Q: The binder is a nanobody, and the surface it covers lies on a DUF930 domain-containing protein from an unclassified Mesorhizobium. That surface combines helix, strand and loop residues: greasy and aromatic side chains, a proline-glycine turn, and a lysine that offers positive charge. These are the sequences, each numbered straight along the chain as shown.
Target: MEIPTEEEARASLQAAKPSDWPNLQLSLGQCDKDTLGPGVRCAVDVTYDGLGGQKKRQSIVGFFKTPSGWMASLYQ
Starting nanobody: QVQLVESGGGLVQAGDSLRLSCAASGRTDSLLFMGWFRQAPGKERERVASIILADGSTDYADSVKGRFTISRDNAKRTLYLQMNTLKPEDTAVYYCAAYSRDFNWYWGQGTQVTVSS

Folding the sequences together gives this model.
């Protein structure tokens, strides 16, 4: 099971929502085989700059690899 | 906006084959991957097969590996699911879905597949 590095995960998530995550930092938790998209789904802890200071969020994000690199798939 | 329309479902007997089709229209150039999903009564929807459009790489649920094949035509507007050696456990509504660069999921209305023993 191929898993992104924390920097690959950070960069792919930043690219998916570039205006939502100013100064995005990401900590990668457990990853399992994704059941919706291809690749893996991982627990992530993110920190980013928001109005009034830093924001923290815990989320589940999918990650899949393409010839151009890792991409994030978002669960809504 | 992308629209997906499935066809090819029906009633068959165990051991039979079926081929599902999914016609995609609209802004299909924005799609990143497509897949087939199914939902049986009382169960959660599960991914059956997916294809990453950039490189054609595929992935399958363990329950269908070796029996089902996802593919698409040269125009890349129709997604197929070839289902061989069907089992009663494959009975479900099958959905075509796609994920796009606009970070939205698009879903078809589904096609019923019923496999009798």
């Amino acid at each position: 099971m191929e898993i992104p590095t924390e920097e690959e995960a950070r960069a792919s998530l930043q690219a998916a929502k570039p205006s939502d995550w100013p100064n995005l930092q990401l900590s990668l938790g457990q990853c399992d085989k994704d059941t919706l998209g291809p690749g893996v789904r991982c627990a992530v802890d993110v920190t980013y700059d928001g109005l009034g200071g830093q924001k923290k969020r815990q989320s589940i994000v999918g990650f899949f690899k393409t010839p151009s690199g890792w991409m994030a798939s978002l669960y809504q | 906006q992308v629209q997906l329309v499935e066809s090819g479902g029906g009633l068959v007997q165990a051991g039979d084959s079926l081929r599902l089709s999914c016609a995609a229209s609209g802004r299909t150039d924005s799609l990143l991957f497509m897949g087939w999903f199914r939902q049986a009564p009382g169960k959660e929807r599960e991914r059956v097969a997916s294809i990453i459009l950039a490189d054609g790489s595929t992935d399958y649920a363990d329950s269908v590996k070796g029996r089902f094949t996802i593919s698409r035509d040269n125009a890349k507007r129709t997604l197929y699911l070839q289902m061989n050696t069907l089992k009663p456990e494959d009975t479900a509504v099958y959905y075509c879905a796609a994920y796009s660069r606009d970070f939205n999921w698009y879903w078809g209305q589904g096609t019923q597949v019923t496999v009798s023993s």
How does the starting design sit on that surface?

A: Every structure and every outcome here is computed from a model, not measured, so whether any of these designs really binds is unknown. In the starting model, the binder's Leu32 and Phe33 (CDR1) and Ile52 (CDR2) cover target residues Phe64, Met71, Gly37 and Pro38. Binder Asp59 (CDR2) forms a salt bridge with target Lys33. In CDR3, Phe103 lies against target Ala16 and Leu74, while Tyr99 and Trp105 reach the strand around Leu74. This design is the first reference.

Q: The first candidate is S50V, in CDR2. How well does this binder bind after the substitution?

A: Probably much better than before, by the prediction, so Val50 joins the reference. Ser50 sits near target Pro38 with little real contact, whereas Val50 rests firmly against it. Binder Arg47 also gains contacts with target Thr35 and Leu36. A likely reason is that a small nonpolar side chain suits a proline better than a polar hydroxyl does.

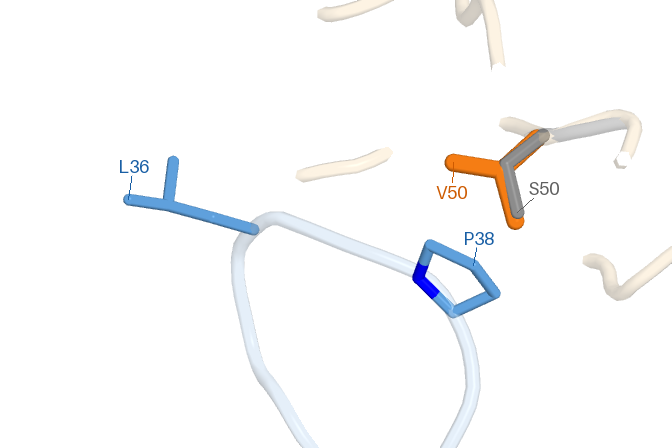
S50V in close-up, with the old side chain gray, the new one orange, and target residues Leu36 and Pro38 blue. Dashes in these pictures mark polar contacts in a single prediction; only those that persist from model to model count as bonds in the text.

Q: Next is F103W, near the tip of CDR3. Would this variant outcompete the reference for the target?

A: Plausibly not; the two look evenly matched in the prediction, and the reference keeps Phe103. Phe103 touches target Ala16 and Leu74. Trp103 keeps both and adds Lys17. Both side chains are large and aromatic, which may be why the exchange is neutral here.

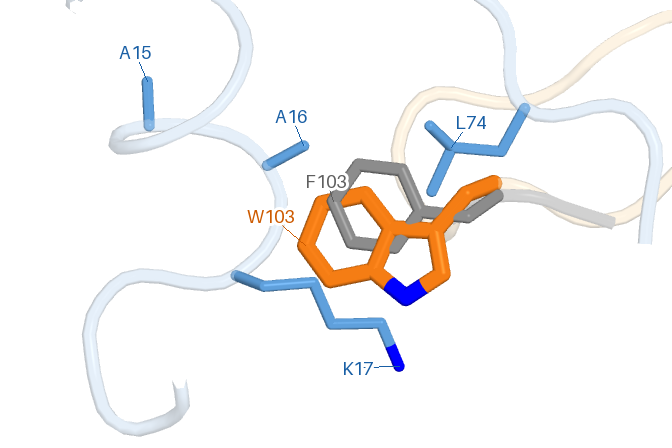
F103W beside target residues Ala15, Ala16, Lys17 and Leu74.

Q: The next candidate pairs L32I in CDR1 with Y99R in CDR3. Does L32I/Y99R compromise binding relative to the reference?

A: No, it is a predicted improvement, and both substitutions are carried forward. Ile32 keeps the contacts Leu32 had with target Phe64 and Met71. Tyr99 hydrogen-bonds to the backbone of Ala72 and Leu74 and touches Ser73. Arg99 keeps the bond to Leu74's backbone, adds one to Ser73, and lies against Tyr75. Elsewhere, binder Ala54 gains Thr66 and Phe103 gains Leu13 and Ser73, while Trp105 loses its hydrogen bond to Leu74's backbone. Arginine's long, polar side chain may suit this strand edge, but the pair was tested together, so neither change can claim the gain.

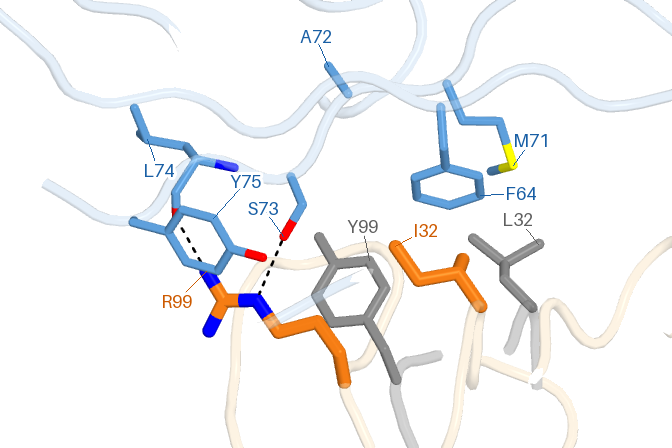
L32I and Y99R, with target residues Phe64, Met71, Ala72, Ser73, Leu74 and Tyr75.

Q: Now F103I, back at the CDR3 tip. Is it a gain-of-affinity substitution?

A: No, it is predicted to reduce affinity, and by a large margin, so Phe103 stays. In the reference, Phe103 touches target Leu13, Ala16, Lys17, Ser73 and Leu74. With Ile103 the model gives no reliable placement, so its contacts can't be described. Isoleucine is greasy but smaller and has no aromatic ring, which may leave this site poorly filled.

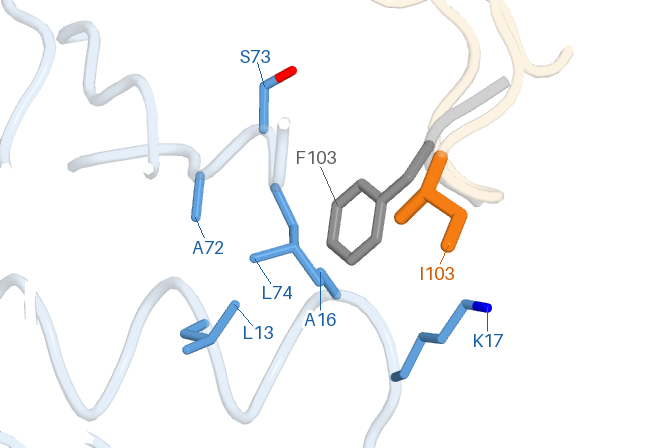
F103I, with the variant laid onto the earlier design's pose, beside target residues Leu13, Ala16, Lys17, Ala72, Ser73 and Leu74.

Q: Consider A54D/D102S/F103I, which adds a CDR2 change and a second CDR3 change to the same isoleucine. How does it affect this binder compared with the reference?

A: It probably underperforms the reference by a wide margin, and none of the three is kept. In the reference, Ala54 rests on target Thr66, Asp102 only grazes Lys17, and Phe103 fills its usual site. The variant's pose is too uncertain to read. F103I alone already predicts a large loss, and the other two evidently don't rescue it; their own effects remain unknown.

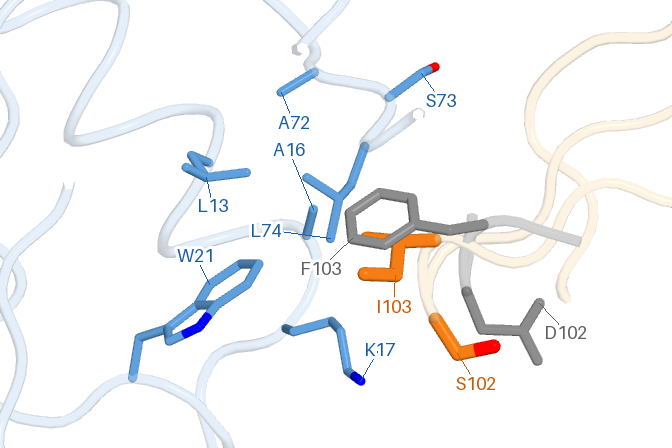
F103I and D102S, with target residues Leu13, Ala16, Lys17, Trp21, Ala72, Ser73 and Leu74.

Q: The next candidate is I32K/F33H/D55Q, two substitutions in CDR1 and one in CDR2. How well does the binder bind after these?

A: Probably far less well than before, so the reference is unchanged. Ile32 covers target Phe64 and Met71, Phe33 covers Gly37, Pro38 and Phe64, and Asp55 touches Pro67. The model can't place the variant dependably. Putting a charged lysine and a more polar histidine where two greasy side chains meet a greasy surface is a plausible cause, though the trio can't be split here.

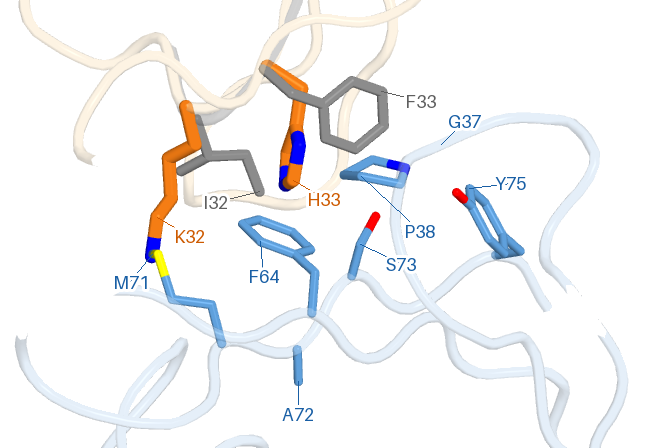
F33H and I32K, with the variant laid onto the earlier design's pose, near target residues Gly37, Pro38, Phe64, Met71, Ala72, Ser73 and Tyr75.

Q: What about F33L/D55L/D102S, spread over all three CDRs? Would it outcompete the reference?

A: No, plausibly it would lose, and heavily, in the prediction. The reference keeps Phe33 on target Gly37, Pro38 and Phe64, Asp55 on Pro67, and Asp102 at the fringe of Lys17. No trustworthy pose emerges for the variant. Leucine at 33 stays greasy but gives up the aromatic ring, which may matter; the contacts can't say which of the three does the damage.

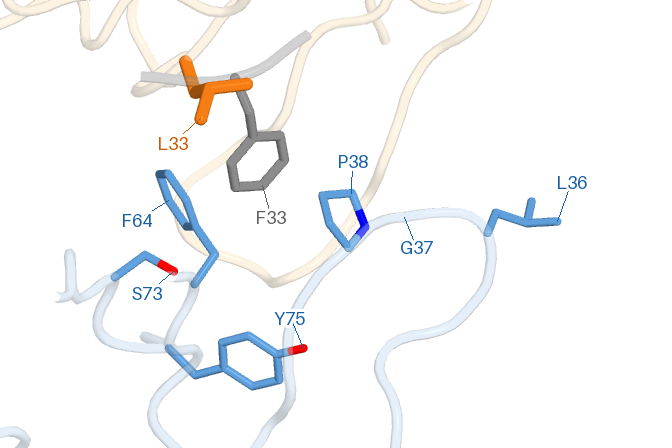
F33L, with target residues Leu36, Gly37, Pro38, Phe64, Ser73 and Tyr75.

Q: Here is a single substitution again: F103M. Does it compromise binding relative to the reference?

A: Yes, it is predicted to compromise it badly, and Phe103 remains. This time the pose is readable: Met103 still touches target Ala16, Lys17, Ser73 and Leu74, losing only Leu13. That one lost contact hardly accounts for so large a drop. The missing aromatic ring is a reasonable suspect, but only an inference.

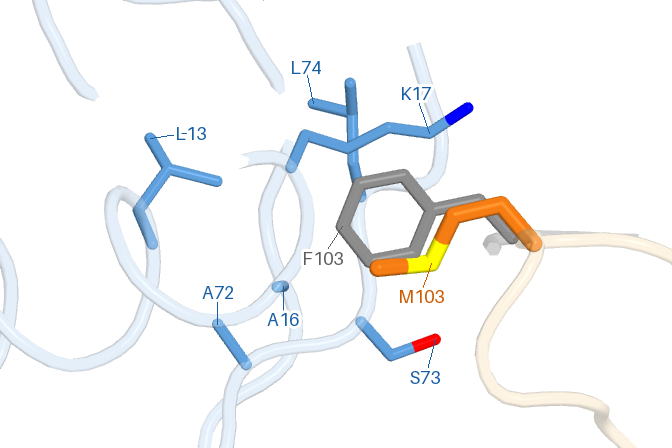
F103M, with target residues Leu13, Ala16, Lys17, Ala72, Ser73 and Leu74.

Q: Next comes D55G/D59E/F103W, two substitutions in CDR2 and one in CDR3. Is this a gain-of-affinity combination?

A: Yes, affinity is predicted to improve, and all three enter the reference. Gly55 largely gives up Asp55's contact with target Pro67. Glu59 keeps Asp59's salt bridge with Lys33, touches Pro38 and hydrogen-bonds to Gly39's backbone. Trp103 keeps all of Phe103's contacts, adds Trp21, and hydrogen-bonds to Ala72's backbone. Arg47 loses Leu36 and Val50 loses Gly37. Glutamate's extra length with the same charge may help, but the gain belongs to the set. F103W alone looked neutral in an earlier reference.

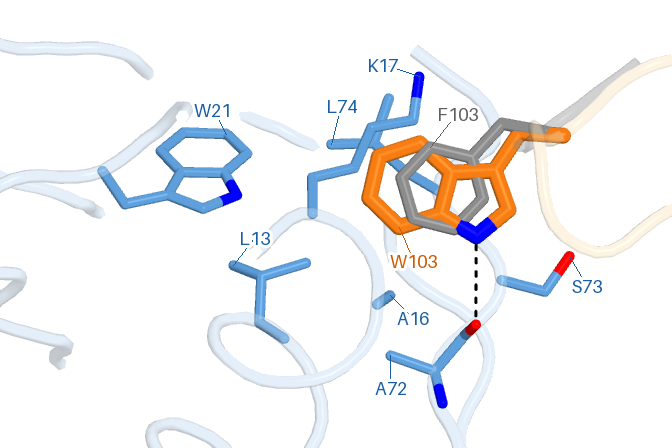
F103W, with target residues Leu13, Ala16, Lys17, Trp21, Ala72, Ser73 and Leu74.

Q: The candidate now is I52M/D102P, one substitution in CDR2 and one in CDR3. How does it affect the binder compared with the reference?

A: It probably underperforms the reference by a large margin, so Ile52 and Asp102 stay. Met52 holds the same target residues as Ile52, Pro38 and Phe64. Pro102 has no steady contact, where Asp102 had a marginal one with Lys17. The visible change is next door: Trp103 loses Leu13, Lys17 and Trp21. Proline's rigidity may disturb that loop, but the two substitutions aren't separated.

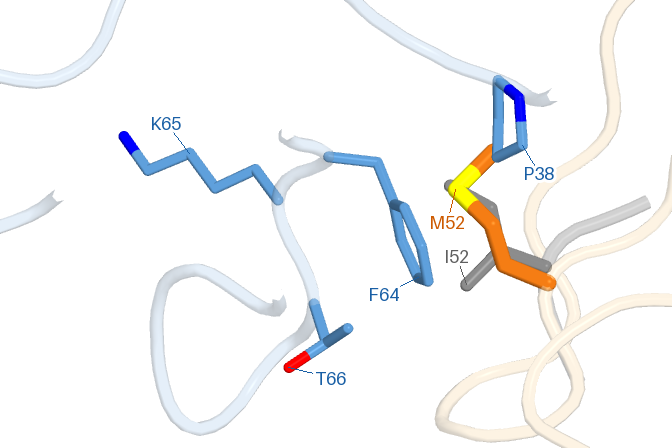
I52M, with target residues Pro38, Phe64, Lys65 and Thr66.

Q: How well does the binder bind after E59Y/W103Y, which puts a tyrosine in CDR2 and another in CDR3?

A: Probably far less well than before, and neither is kept. Tyr59 touches target Pro38 and Gly39 but loses Glu59's salt bridge with Lys33. Tyr103 keeps Ala16, Lys17 and Leu74, losing Leu13, Trp21, Ser73 and the hydrogen bond to Ala72's backbone. Losing the negative charge opposite a lysine is a likely contributor, though the shares can't be divided.

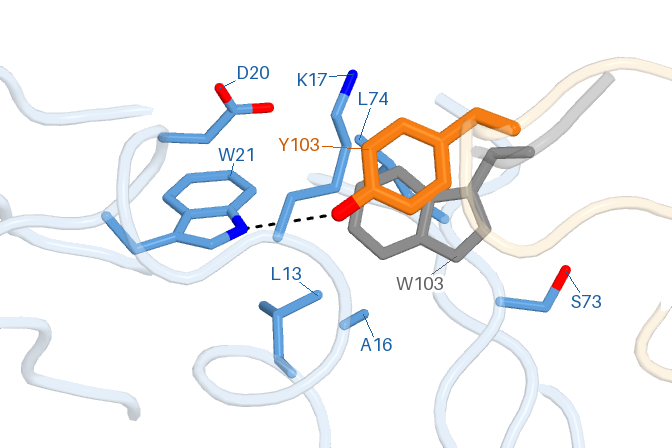
W103Y, with target residues Leu13, Ala16, Lys17, Asp20, Trp21, Ser73 and Leu74.

Q: Would V50Y, a single substitution in CDR2, outcompete the reference?

A: No, plausibly it would lose by a lot, according to the prediction. Tyr50 still touches target Pro38, and Arg47 gains a hydrogen bond to Leu36's backbone. But Glu59 loses Pro38 and its bond to Gly39's backbone, and Trp103 loses Leu13. Tyrosine is much bulkier than valine, so it may crowd its neighbors out of place.

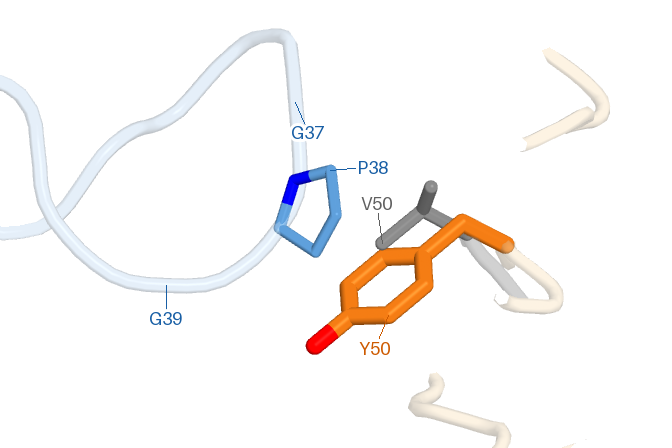
V50Y, with target residues Gly37, Pro38 and Gly39.

Q: I32K appeared earlier within a trio. Does it compromise binding relative to the reference when made alone?

A: Yes, the predicted loss is large, and Ile32 stays. Lys32 keeps target Met71 but gives up Phe64, and Trp103 loses Trp21. A charged side chain is a poor match for a greasy patch, which fits this result. It also shows that I32K could account for much of the trio's loss.

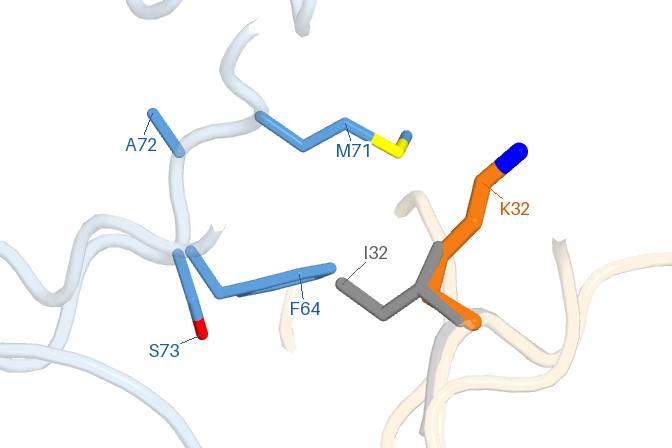
I32K, with target residues Phe64, Met71, Ala72 and Ser73.

Q: Is I32L/V50S/W103F, with one substitution in each CDR, a gain-of-affinity combination?

A: No, it is predicted to reduce affinity, a plain loss rather than a collapse. Leu32 keeps target Phe64 but not Met71. Ser50 hardly meets Pro38. Phe103 keeps Ala16, Lys17, Ser73 and Leu74, but loses Leu13, Trp21 and the hydrogen bond to Ala72's backbone. Polar serine against proline fits the first candidate's lesson, yet the three effects remain mixed.

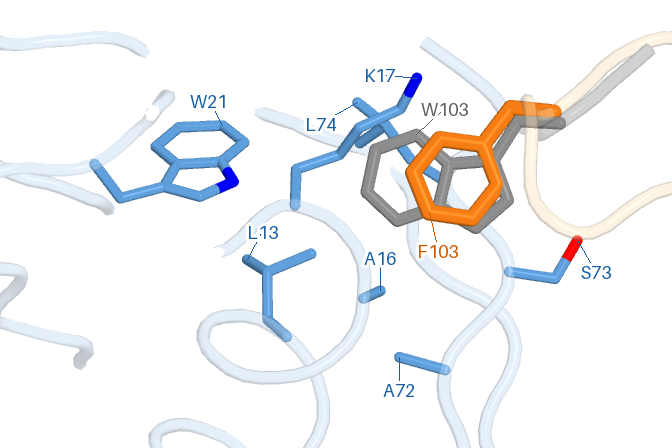
W103F, with target residues Leu13, Ala16, Lys17, Trp21, Ala72, Ser73 and Leu74.

Q: How does F33L/D102W, in CDR1 and CDR3, affect the binder compared with the reference?

A: It probably underperforms the reference by far, so both positions stay as they are. Phe33 holds target Gly37, Pro38 and Phe64, while Asp102 has only a faint contact with Lys17. The variant's pose is too unsure to interpret. Loss of the ring at 33 is again a possible cause, but D102W could equally be at fault.

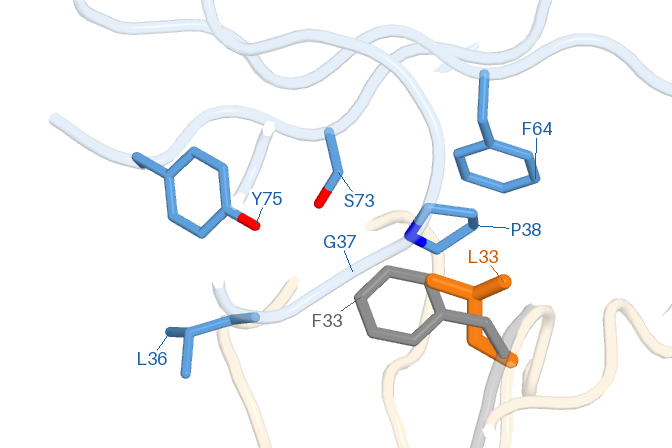
F33L, with target residues Leu36, Gly37, Pro38, Phe64, Ser73 and Tyr75.

Q: And I32M/V50T/I52Q, one substitution in CDR1 and two in CDR2: how well does the binder bind after it?

A: Probably far less well than before, and the reference stands. Ile32 covers target Phe64 and Met71, Val50 meets Pro38, and Ile52 touches Pro38 and Phe64. The variant has no dependable pose. Two of the changes bring polar groups to greasy contacts, a plausible reason, though no single one can be blamed.

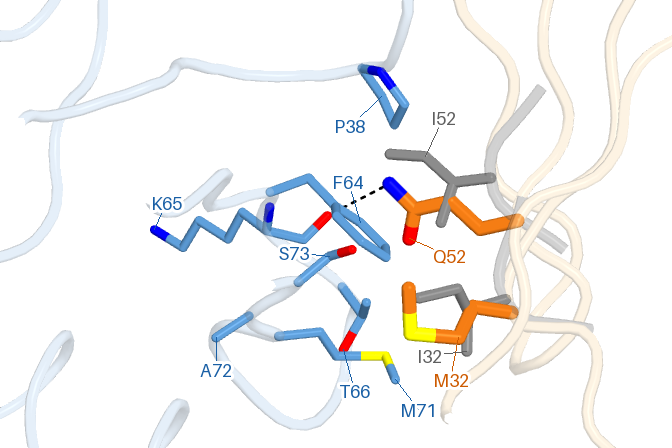
I52Q and I32M, with target residues Pro38, Phe64, Lys65, Thr66, Met71, Ala72 and Ser73.

Q: Which design stands as the best overall?

A: It is the reference formed by D55G/D59E/F103W on top of S50V and L32I/Y99R, predicted to bind far better than the start.
Final nanobody: QVQLVESGGGLVQAGDSLRLSCAASGRTDSLIFMGWFRQAPGKERERVAVIILAGGSTEYADSVKGRFTISRDNAKRTLYLQMNTLKPEDTAVYYCAARSRDWNWYWGQGTQVTVSS

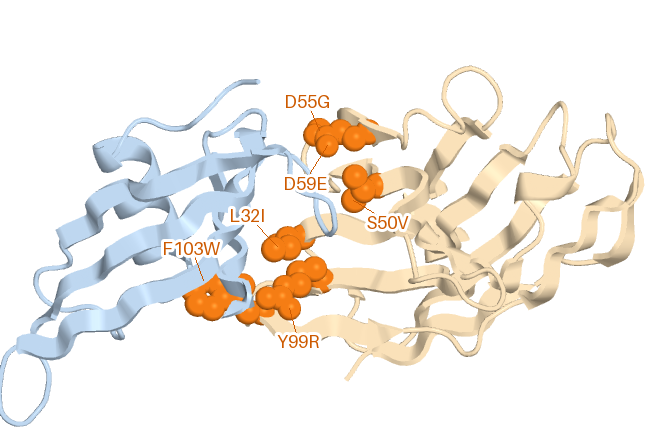
The whole final complex, with the target pale blue, the binder pale orange, and the side chains that differ from the start as orange spheres.

Q: What, then, does this target want from a binder?

A: The predictions favor a greasy center with polar contacts around it. At binder position 50, a small nonpolar valine suits target Pro38; serine is weaker and tyrosine too much. Position 32 wants a greasy side chain against Phe64 and Met71, and lysine there is costly. Position 103 wants a large aromatic: phenylalanine and tryptophan both serve, while isoleucine and methionine each fail alone. Tyrosine there was tested only alongside the loss of Glu59.

Other lessons are less certain, because the changes came in groups. Keeping Phe33 and Ile52 over Pro38 and Phe64 looks prudent, as every set that altered either did far worse. An acidic residue at 59 pairs with Lys33, and glutamate appears in the best design. Arg99 seems suited to the strand at Ser73 and Leu74. Position 102 touches little, yet no set that changed it did well, so it is best left alone until tested singly. Above all, avoid placing charge or polarity against the greasy patch, or trading the aromatic at 103 for an aliphatic side chain.